# Mutating a minibinder against endopeptidase LytE

The target is LytE, a cell-wall endopeptidase from Bacillaceae: MKRFVITTLVTLSLFFVGFSETNHTYAATNYRVKASAIAQKYVGVPYRWGGSSPSGFDCSGLVYYSFKKAGKTLPRTAGEMYRRGTTVSKRNLRVGDLVFFHTTSKCASHVGIYIGANKFVHSSSKGVRIDSMSNPYWSKVYHGSKRM

The starting binder has 93 residues: SLKALFLAVYFIPLAMHLAAMKQSRKNRKEIRKQMKEAEEMYKKKKAKGDKDMAEVAKEFLKELRKIEKMLKRAYRYFLIGAIILIIEIILEA

Backbone model:
Amino acid sequence: MKRFVITTLVTLSLFFVGFSETNHTYAATNYRVKASAIAQKYVGVPYRWGGSSPSGFDCSGLVYYSFKKAGKTLPRTAGEMYRRGTTVSKRNLRVGDLVFFHTTSKCASHVGIYIGANKFVHSSSKGVRIDSMSNPYWSKVYHGSKRM
Amino acid sequence: SLKALFLAVYFIPLAMHLAAMKQSRKNRKEIRKQMKEAEEMYKKKKAKGDKDMAEVAKEFLKELRKIEKMLKRAYRYFLIGAIILIIEIILEA
């Protein structure tokens, strides 16, 4: 009787812990890392207002497309992405986190994907490109970061 | 029934642990493939003197190593559970 109960409790606990690691932590981390890699493949693709395909991207369109291909559907607009995610400090950025920049007085209007080494990939007016967060312009307009 | 209880306590959980181990190995294999590609990217960019993109590849590898560590840990939990269940089946025999 005691051995039966102990076996059930122990093995159920081991399964639960292992399952949690696999299905909640791994899946979320994996799609963020994948999305950053996918977005980098499109460096050079032209900017297109409203675009969310390899024929042309706007800023949130690149992020939306890259995450969708990685298995995560995000909101389509930068504003909604900014409202949905978990806030991340600049110091704690990880590959696949979203970085937001403001070109208006109140709200984030531009978004990119952090790819490591203080770099992010984004669709700018000059097309999909990689820029440094240490660049004086991007540092000045930086608005915050979110983990999706 | 006593038979139904024995099946539910030992054989069904064992099957679940073994299936989870198989899935964990598949996931880990995929991560190792991505790590190999990132290592090749690192070497290629470093050889060309592209320090910035070499460091990007290095940071990408760091994130992949974290993922692999999580998968290894999960596999060990499933393995320990499966071993305990097998031992208990033998002891009931």

The binder's two helices lie along the target's helical N-terminal region, including the hydrophobic F4, L14, F15, Y26 and V33. Binder helix 2 also reaches a patch of strands and loops around target R94 and K119. All structures and outcomes here are computed rather than measured.

Each mutant is compared with the parent sequence, the best design so far. Residues belong to the binder unless assigned to the target.

## I67→N/L71→V

With I67→N/L71→V, predicted affinity falls. In helix 2 of the parent, both residues rest against target Y26, and I67 also meets target T29. The mutant cannot be placed reliably, so its contacts are unknown. A polar asparagine and a shorter valine plausibly cover the aromatic ring less well.

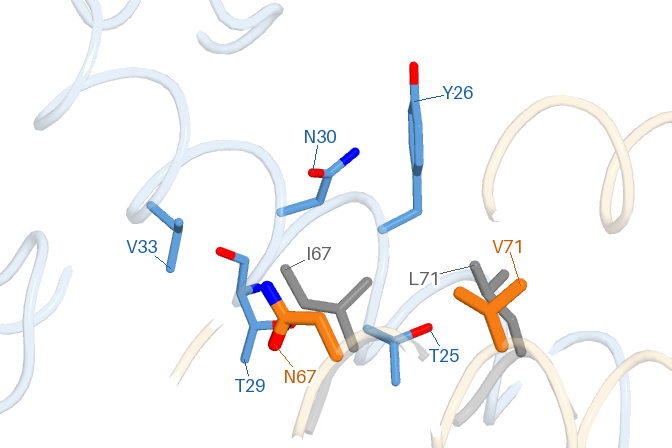
I67→N/L71→V near target Y26 and T29, with old side chains gray, new ones orange and target residues blue. These views use one predicted model apiece and draw its polar contacts as dashes; the text counts only contacts that most of the models share.

## V9→N/E88→Q

The takeaway for V9→N/E88→Q is that predicted binding deteriorates. V9 in helix 1 originally touches target F4, while E88 in helix 2 forms a salt bridge with target R3. Again the model finds no trustworthy arrangement. Losing either the hydrophobic contact or the charge could be responsible.

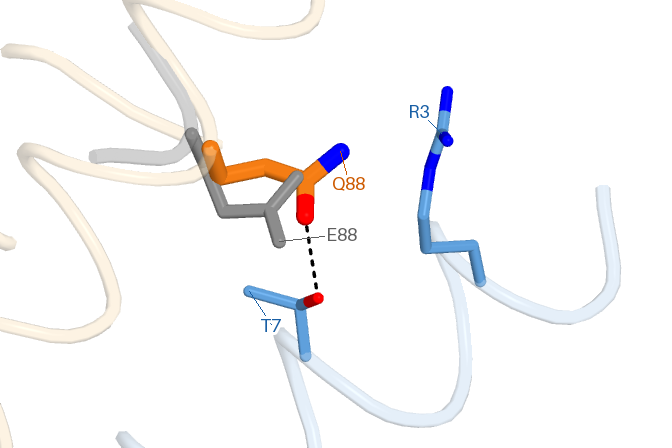
E88→Q near target R3 and T7.

## V9→I/N27→Q

With V9→I/N27→Q in place, the target is predicted to be engaged about as well as by the parent. Each side chain gains a carbon but keeps its character and its partner: target F4 for I9, target Y26 for Q27. The parent stays.

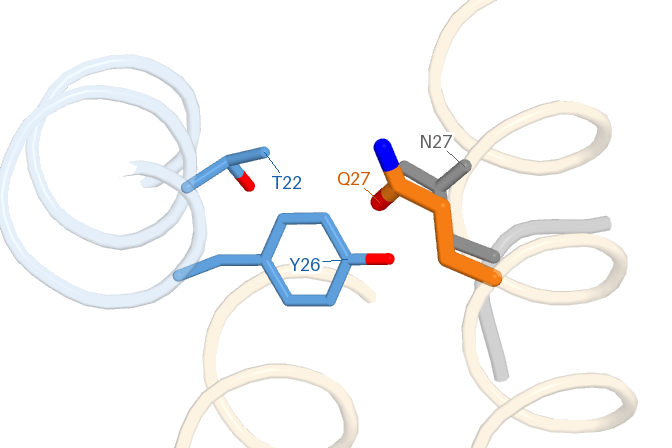
N27→Q near target T22 and Y26.

## P13→Q/F60→L

Owing to P13→Q/F60→L, the modelled complex strengthens greatly. P13 has no lasting target contact, whereas Q13 hydrogen-bonds to target T8 and T11 and touches target L12. Glutamine also restores the backbone NH that proline lacks, which may steady helix 1.

In helix 2, L60 keeps only target V33 of the phenylalanine's partners, losing target A37 and V95. The new hydrogen bonds are a tempting explanation, but neither mutation is tested alone. Both are carried forward.

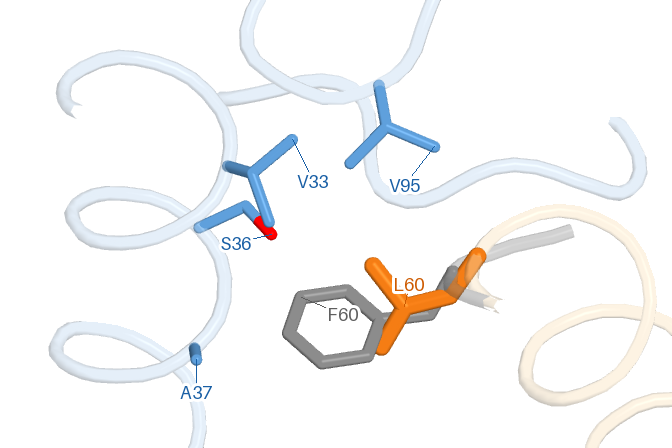
F60→L near target V33, A37 and V95.

## D52→W/M70→Y

Checking D52→W/M70→Y shows predicted affinity going down. W52 reaches target I130 and D131 but gives up the salt bridge to target K119. M70 lies across target E21, T25 and Y26, and the stiffer tyrosine retains only target T25. These bulky rings may fit poorly along helix 2.

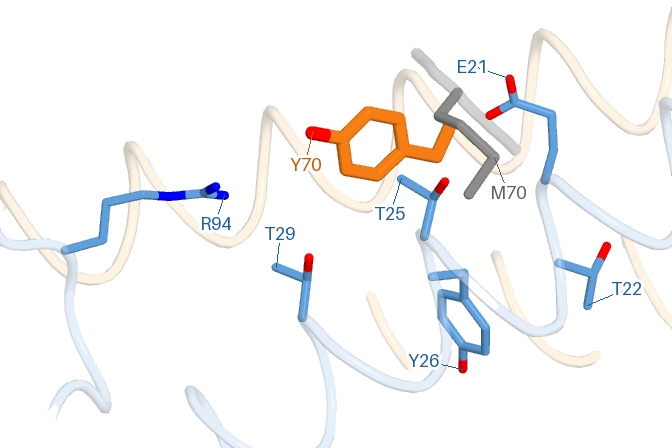
M70→Y near target E21, T25 and Y26.

## R73→F/L91→Y

Against the parent, R73→F/L91→Y loses on predicted affinity. Near the end of helix 2, Y91 leans on target R3, which leucine only grazes. F73, however, cannot replace the arginine's salt bridge to target E21 and makes no stable contact, the likelier source of the loss.

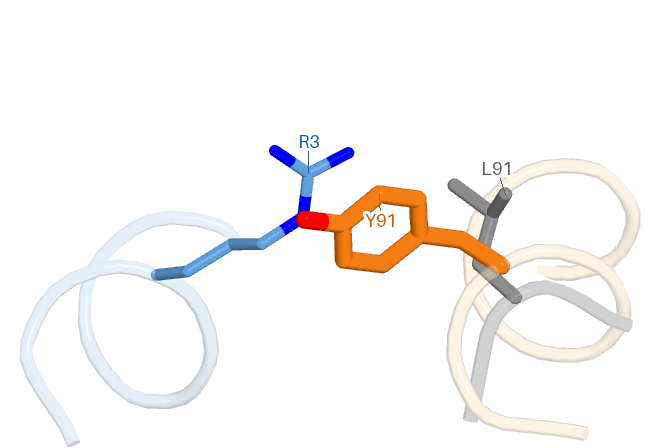
L91→Y near target R3.

## S24→N/E30→D

With S24→N/E30→D, predicted affinity rises. Both sit in helix 1, where neither residue at position 24 holds on to the target. D30 preserves the glutamate's hydrogen bond to target Y26 and salt bridge to target K34, and adds a hydrogen bond to target N30. The shorter acid may suit this polar cluster, though S24→N could contribute indirectly. This mutant becomes the parent.

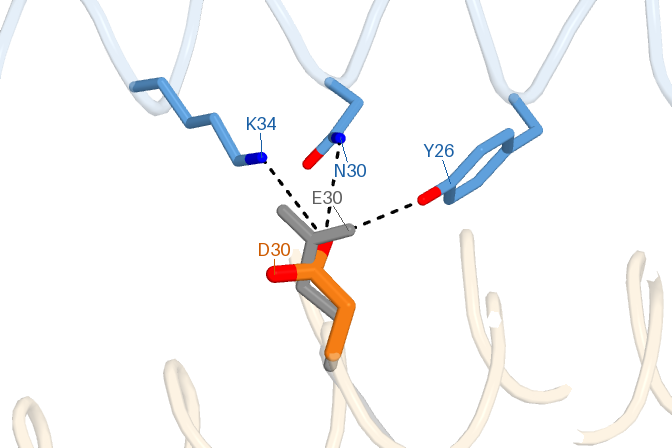
E30→D near target Y26, N30 and K34.

## H17→T/E55→Y

For H17→T/E55→Y, the takeaway is that predicted binding deteriorates. H17 in helix 1 hydrogen-bonds to the backbone of target T11 and lies against target F15. Threonine, probably too short, merely brushes that ring. Y55 keeps its contact with target A117, but nearby V56 and E59 lose interactions, so either mutation could be costly.

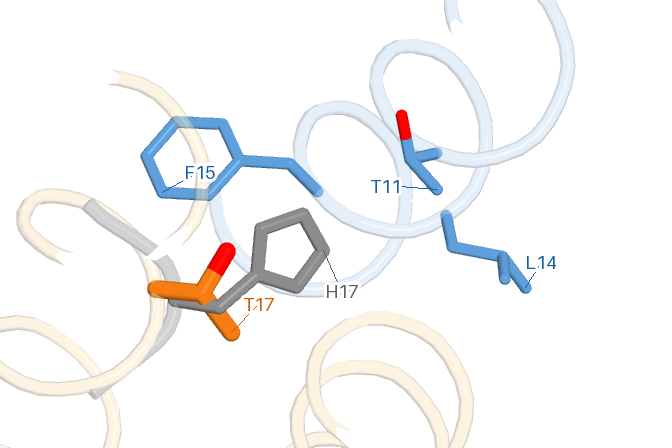
H17→T near target T11 and F15.

## K66→R/A74→P

With K66→R/A74→P in place, the model has the target engaged better than by the parent. R66 now packs against target R94, despite their like charges; flat guanidinium groups can stack. P74, like alanine, sits against target G18.

Elsewhere, I67 gains target V33 and M70 gains target T29, while D30 loses its hydrogen bond to target Y26. Proline usually disturbs a helix, and might reposition helix 2 here, but the contacts do not settle the cause. Both mutations are kept.

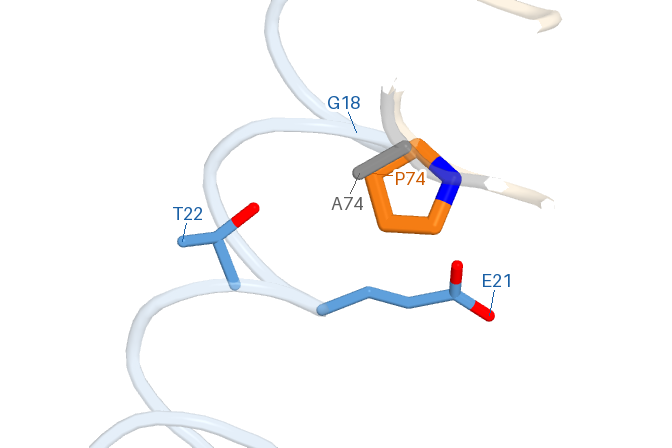
A74→P near target G18, E21 and T22.

## L71→M/P74→F

Owing to L71→M/P74→F, the modelled complex weakens sharply. M71 keeps target Y26 and adds target T22. F74 leaves target G18 for target E21 and T22, and I67 loses target Y26 and V33. A glycine lets a facing helix approach closely, so a large ring opposite it may wedge the helices apart.

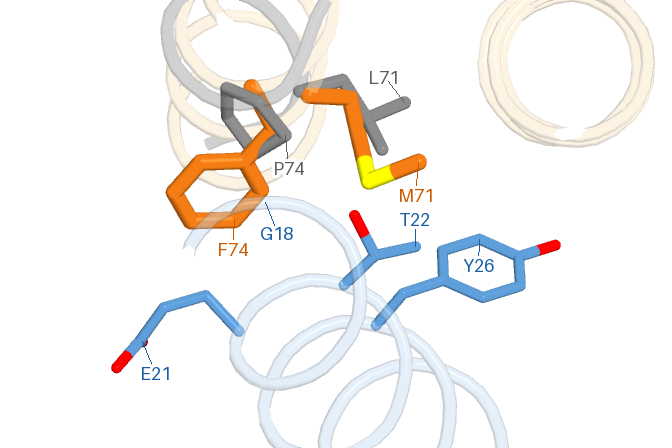
L71→M/P74→F near target G18, E21, T22 and Y26.

## I31→N/I80→M

For I31→N/I80→M, predicted affinity comes out essentially flat. N31 lets go of target Y26, suggesting that this helix 1 contact is dispensable. M80 replaces one hydrophobic side chain with another against target L14. The parent is retained.

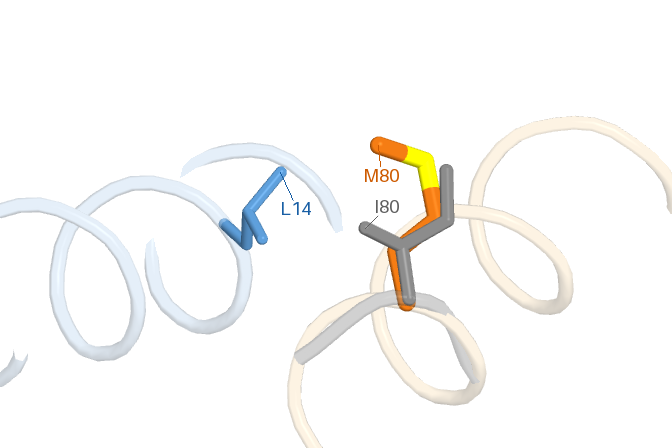
I80→M near target L14.

## F6→V/D52→G

Against the parent, F6→V/D52→G roughly ties on predicted affinity and is not adopted. V6 keeps target F4 but loses target M1. G52 gives up the salt bridge to target K119, so losing that bridge probably does not, by itself, explain the D52→W/M70→Y result.

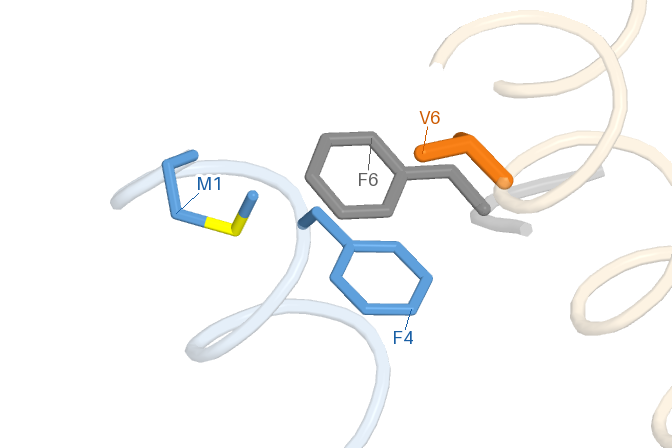
F6→V near target M1 and F4.

## M70→L/I84→W

With M70→L/I84→W, predicted affinity stays about where it was. L70 keeps target T25 but loses target Y26 and T29. Isoleucine at 84 touches only target T11, while tryptophan adds target V10 and a hydrogen bond to target T7. The changes may cancel, or both may matter little. The parent stands.

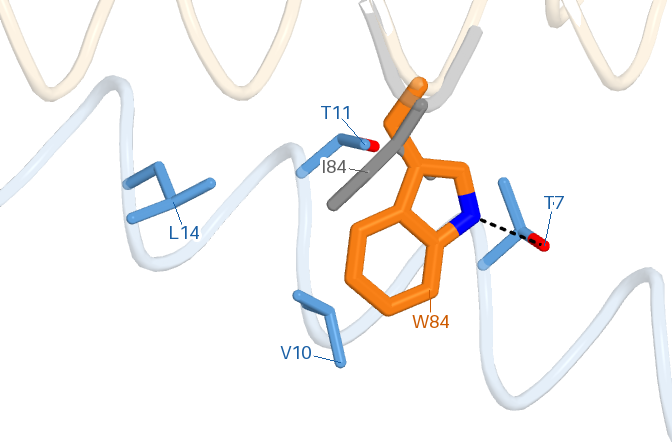
I84→W near target T7, V10 and T11.

## I31→L/L71→Y

The takeaway for I31→L/L71→Y is that predicted binding deteriorates. Both positions leave target Y26, with L31 moving to target T29 and Y71 to target T25. I67 also loses that ring, and Q34 loses its hydrogen bond to target N30. Since asparagine is tolerated at 31, the bulkier Y71 is the stronger suspect.

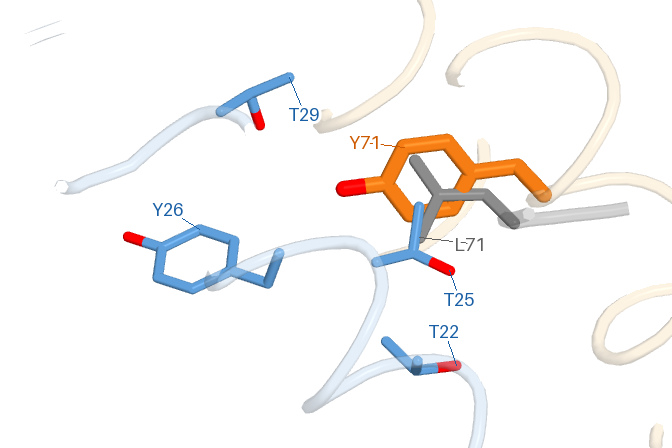
L71→Y near target T22, T25 and Y26.

## M70→S/I84→L

With M70→S/I84→L in place, the target is predicted to be engaged about as well as by the parent, which remains. L84 keeps target T11, and S70 touches only target T25. Methionine's wider reach thus seems unnecessary, and any harm from the earlier tyrosine would more plausibly come from bulk.

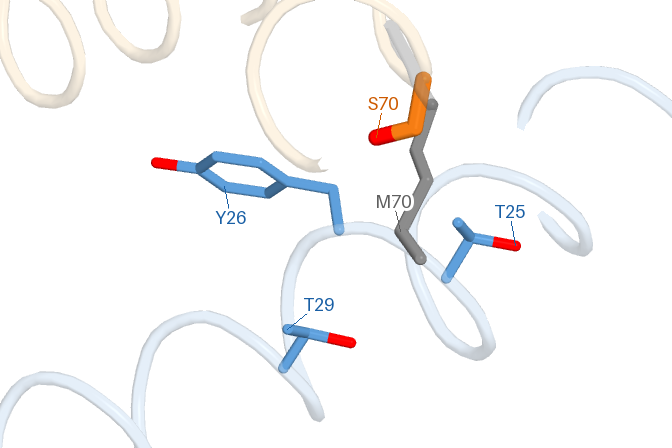
M70→S near target T25, Y26 and T29.

## E88→G/E92→Q

After E88→G/E92→Q, the modelled complex stays about as strong as before, and the parent is kept. Both salt bridges to target R3 disappear, perhaps cheaply because they lie at a helix end. This points to V9→N as the problem in V9→N/E88→Q, although that mutant has a different parent.

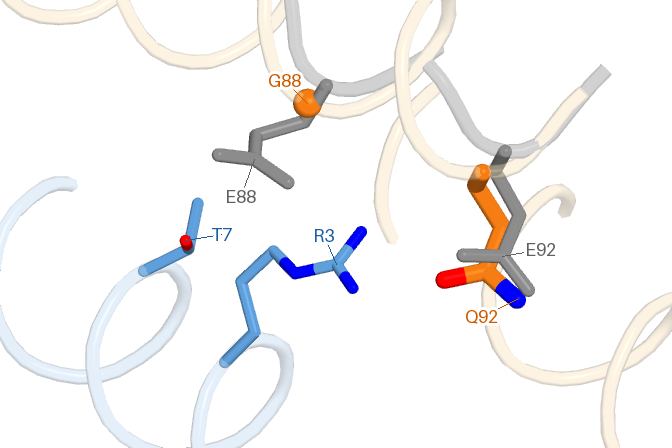
E88→G/E92→Q near target R3 and T7.

## What this target wants from a binder

The best design carries P13→Q/S24→N/E30→D/F60→L/K66→R/A74→P: SLKALFLAVYFIQLAMHLAAMKQNRKNRKDIRKQMKEAEEMYKKKKAKGDKDMAEVAKELLKELRRIEKMLKRPYRYFLIGAIILIIEIILEA

Its interface is modelled with confidence, and it is predicted to bind far better than the starting design.

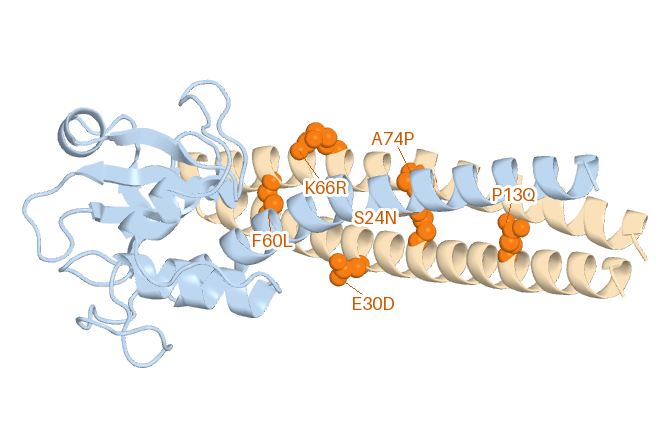
The final complex, with the target pale blue, the binder pale orange and side chains that differ from the start as orange spheres.

Because mutations come in pairs, each position's role is an inference. On helix 1, the predictions favor hydrogen-bonding side chains that reach target T11, as Q13 and H17 do, and a short acid at 30 for target N30 and K34. Valine or isoleucine at 9 suits target F4.

On helix 2, they favor aliphatic I67 and L71 against target Y26, a compact residue at 74 opposite target G18, and a positive charge at 73 for target E21. L60 and R66 each belong to an improving pair. Y77 and F78 cover target L14 and F15 but are untested.

Positions 31, 80 and 84 tolerate the changes seen in the tied mutants, and the salt bridges to target R3 and K119 appear optional. The predictions argue against polar residues at 9 or 67, shortening H17, removing the charge at 73, and aromatic rings at 71 or, above all, 74.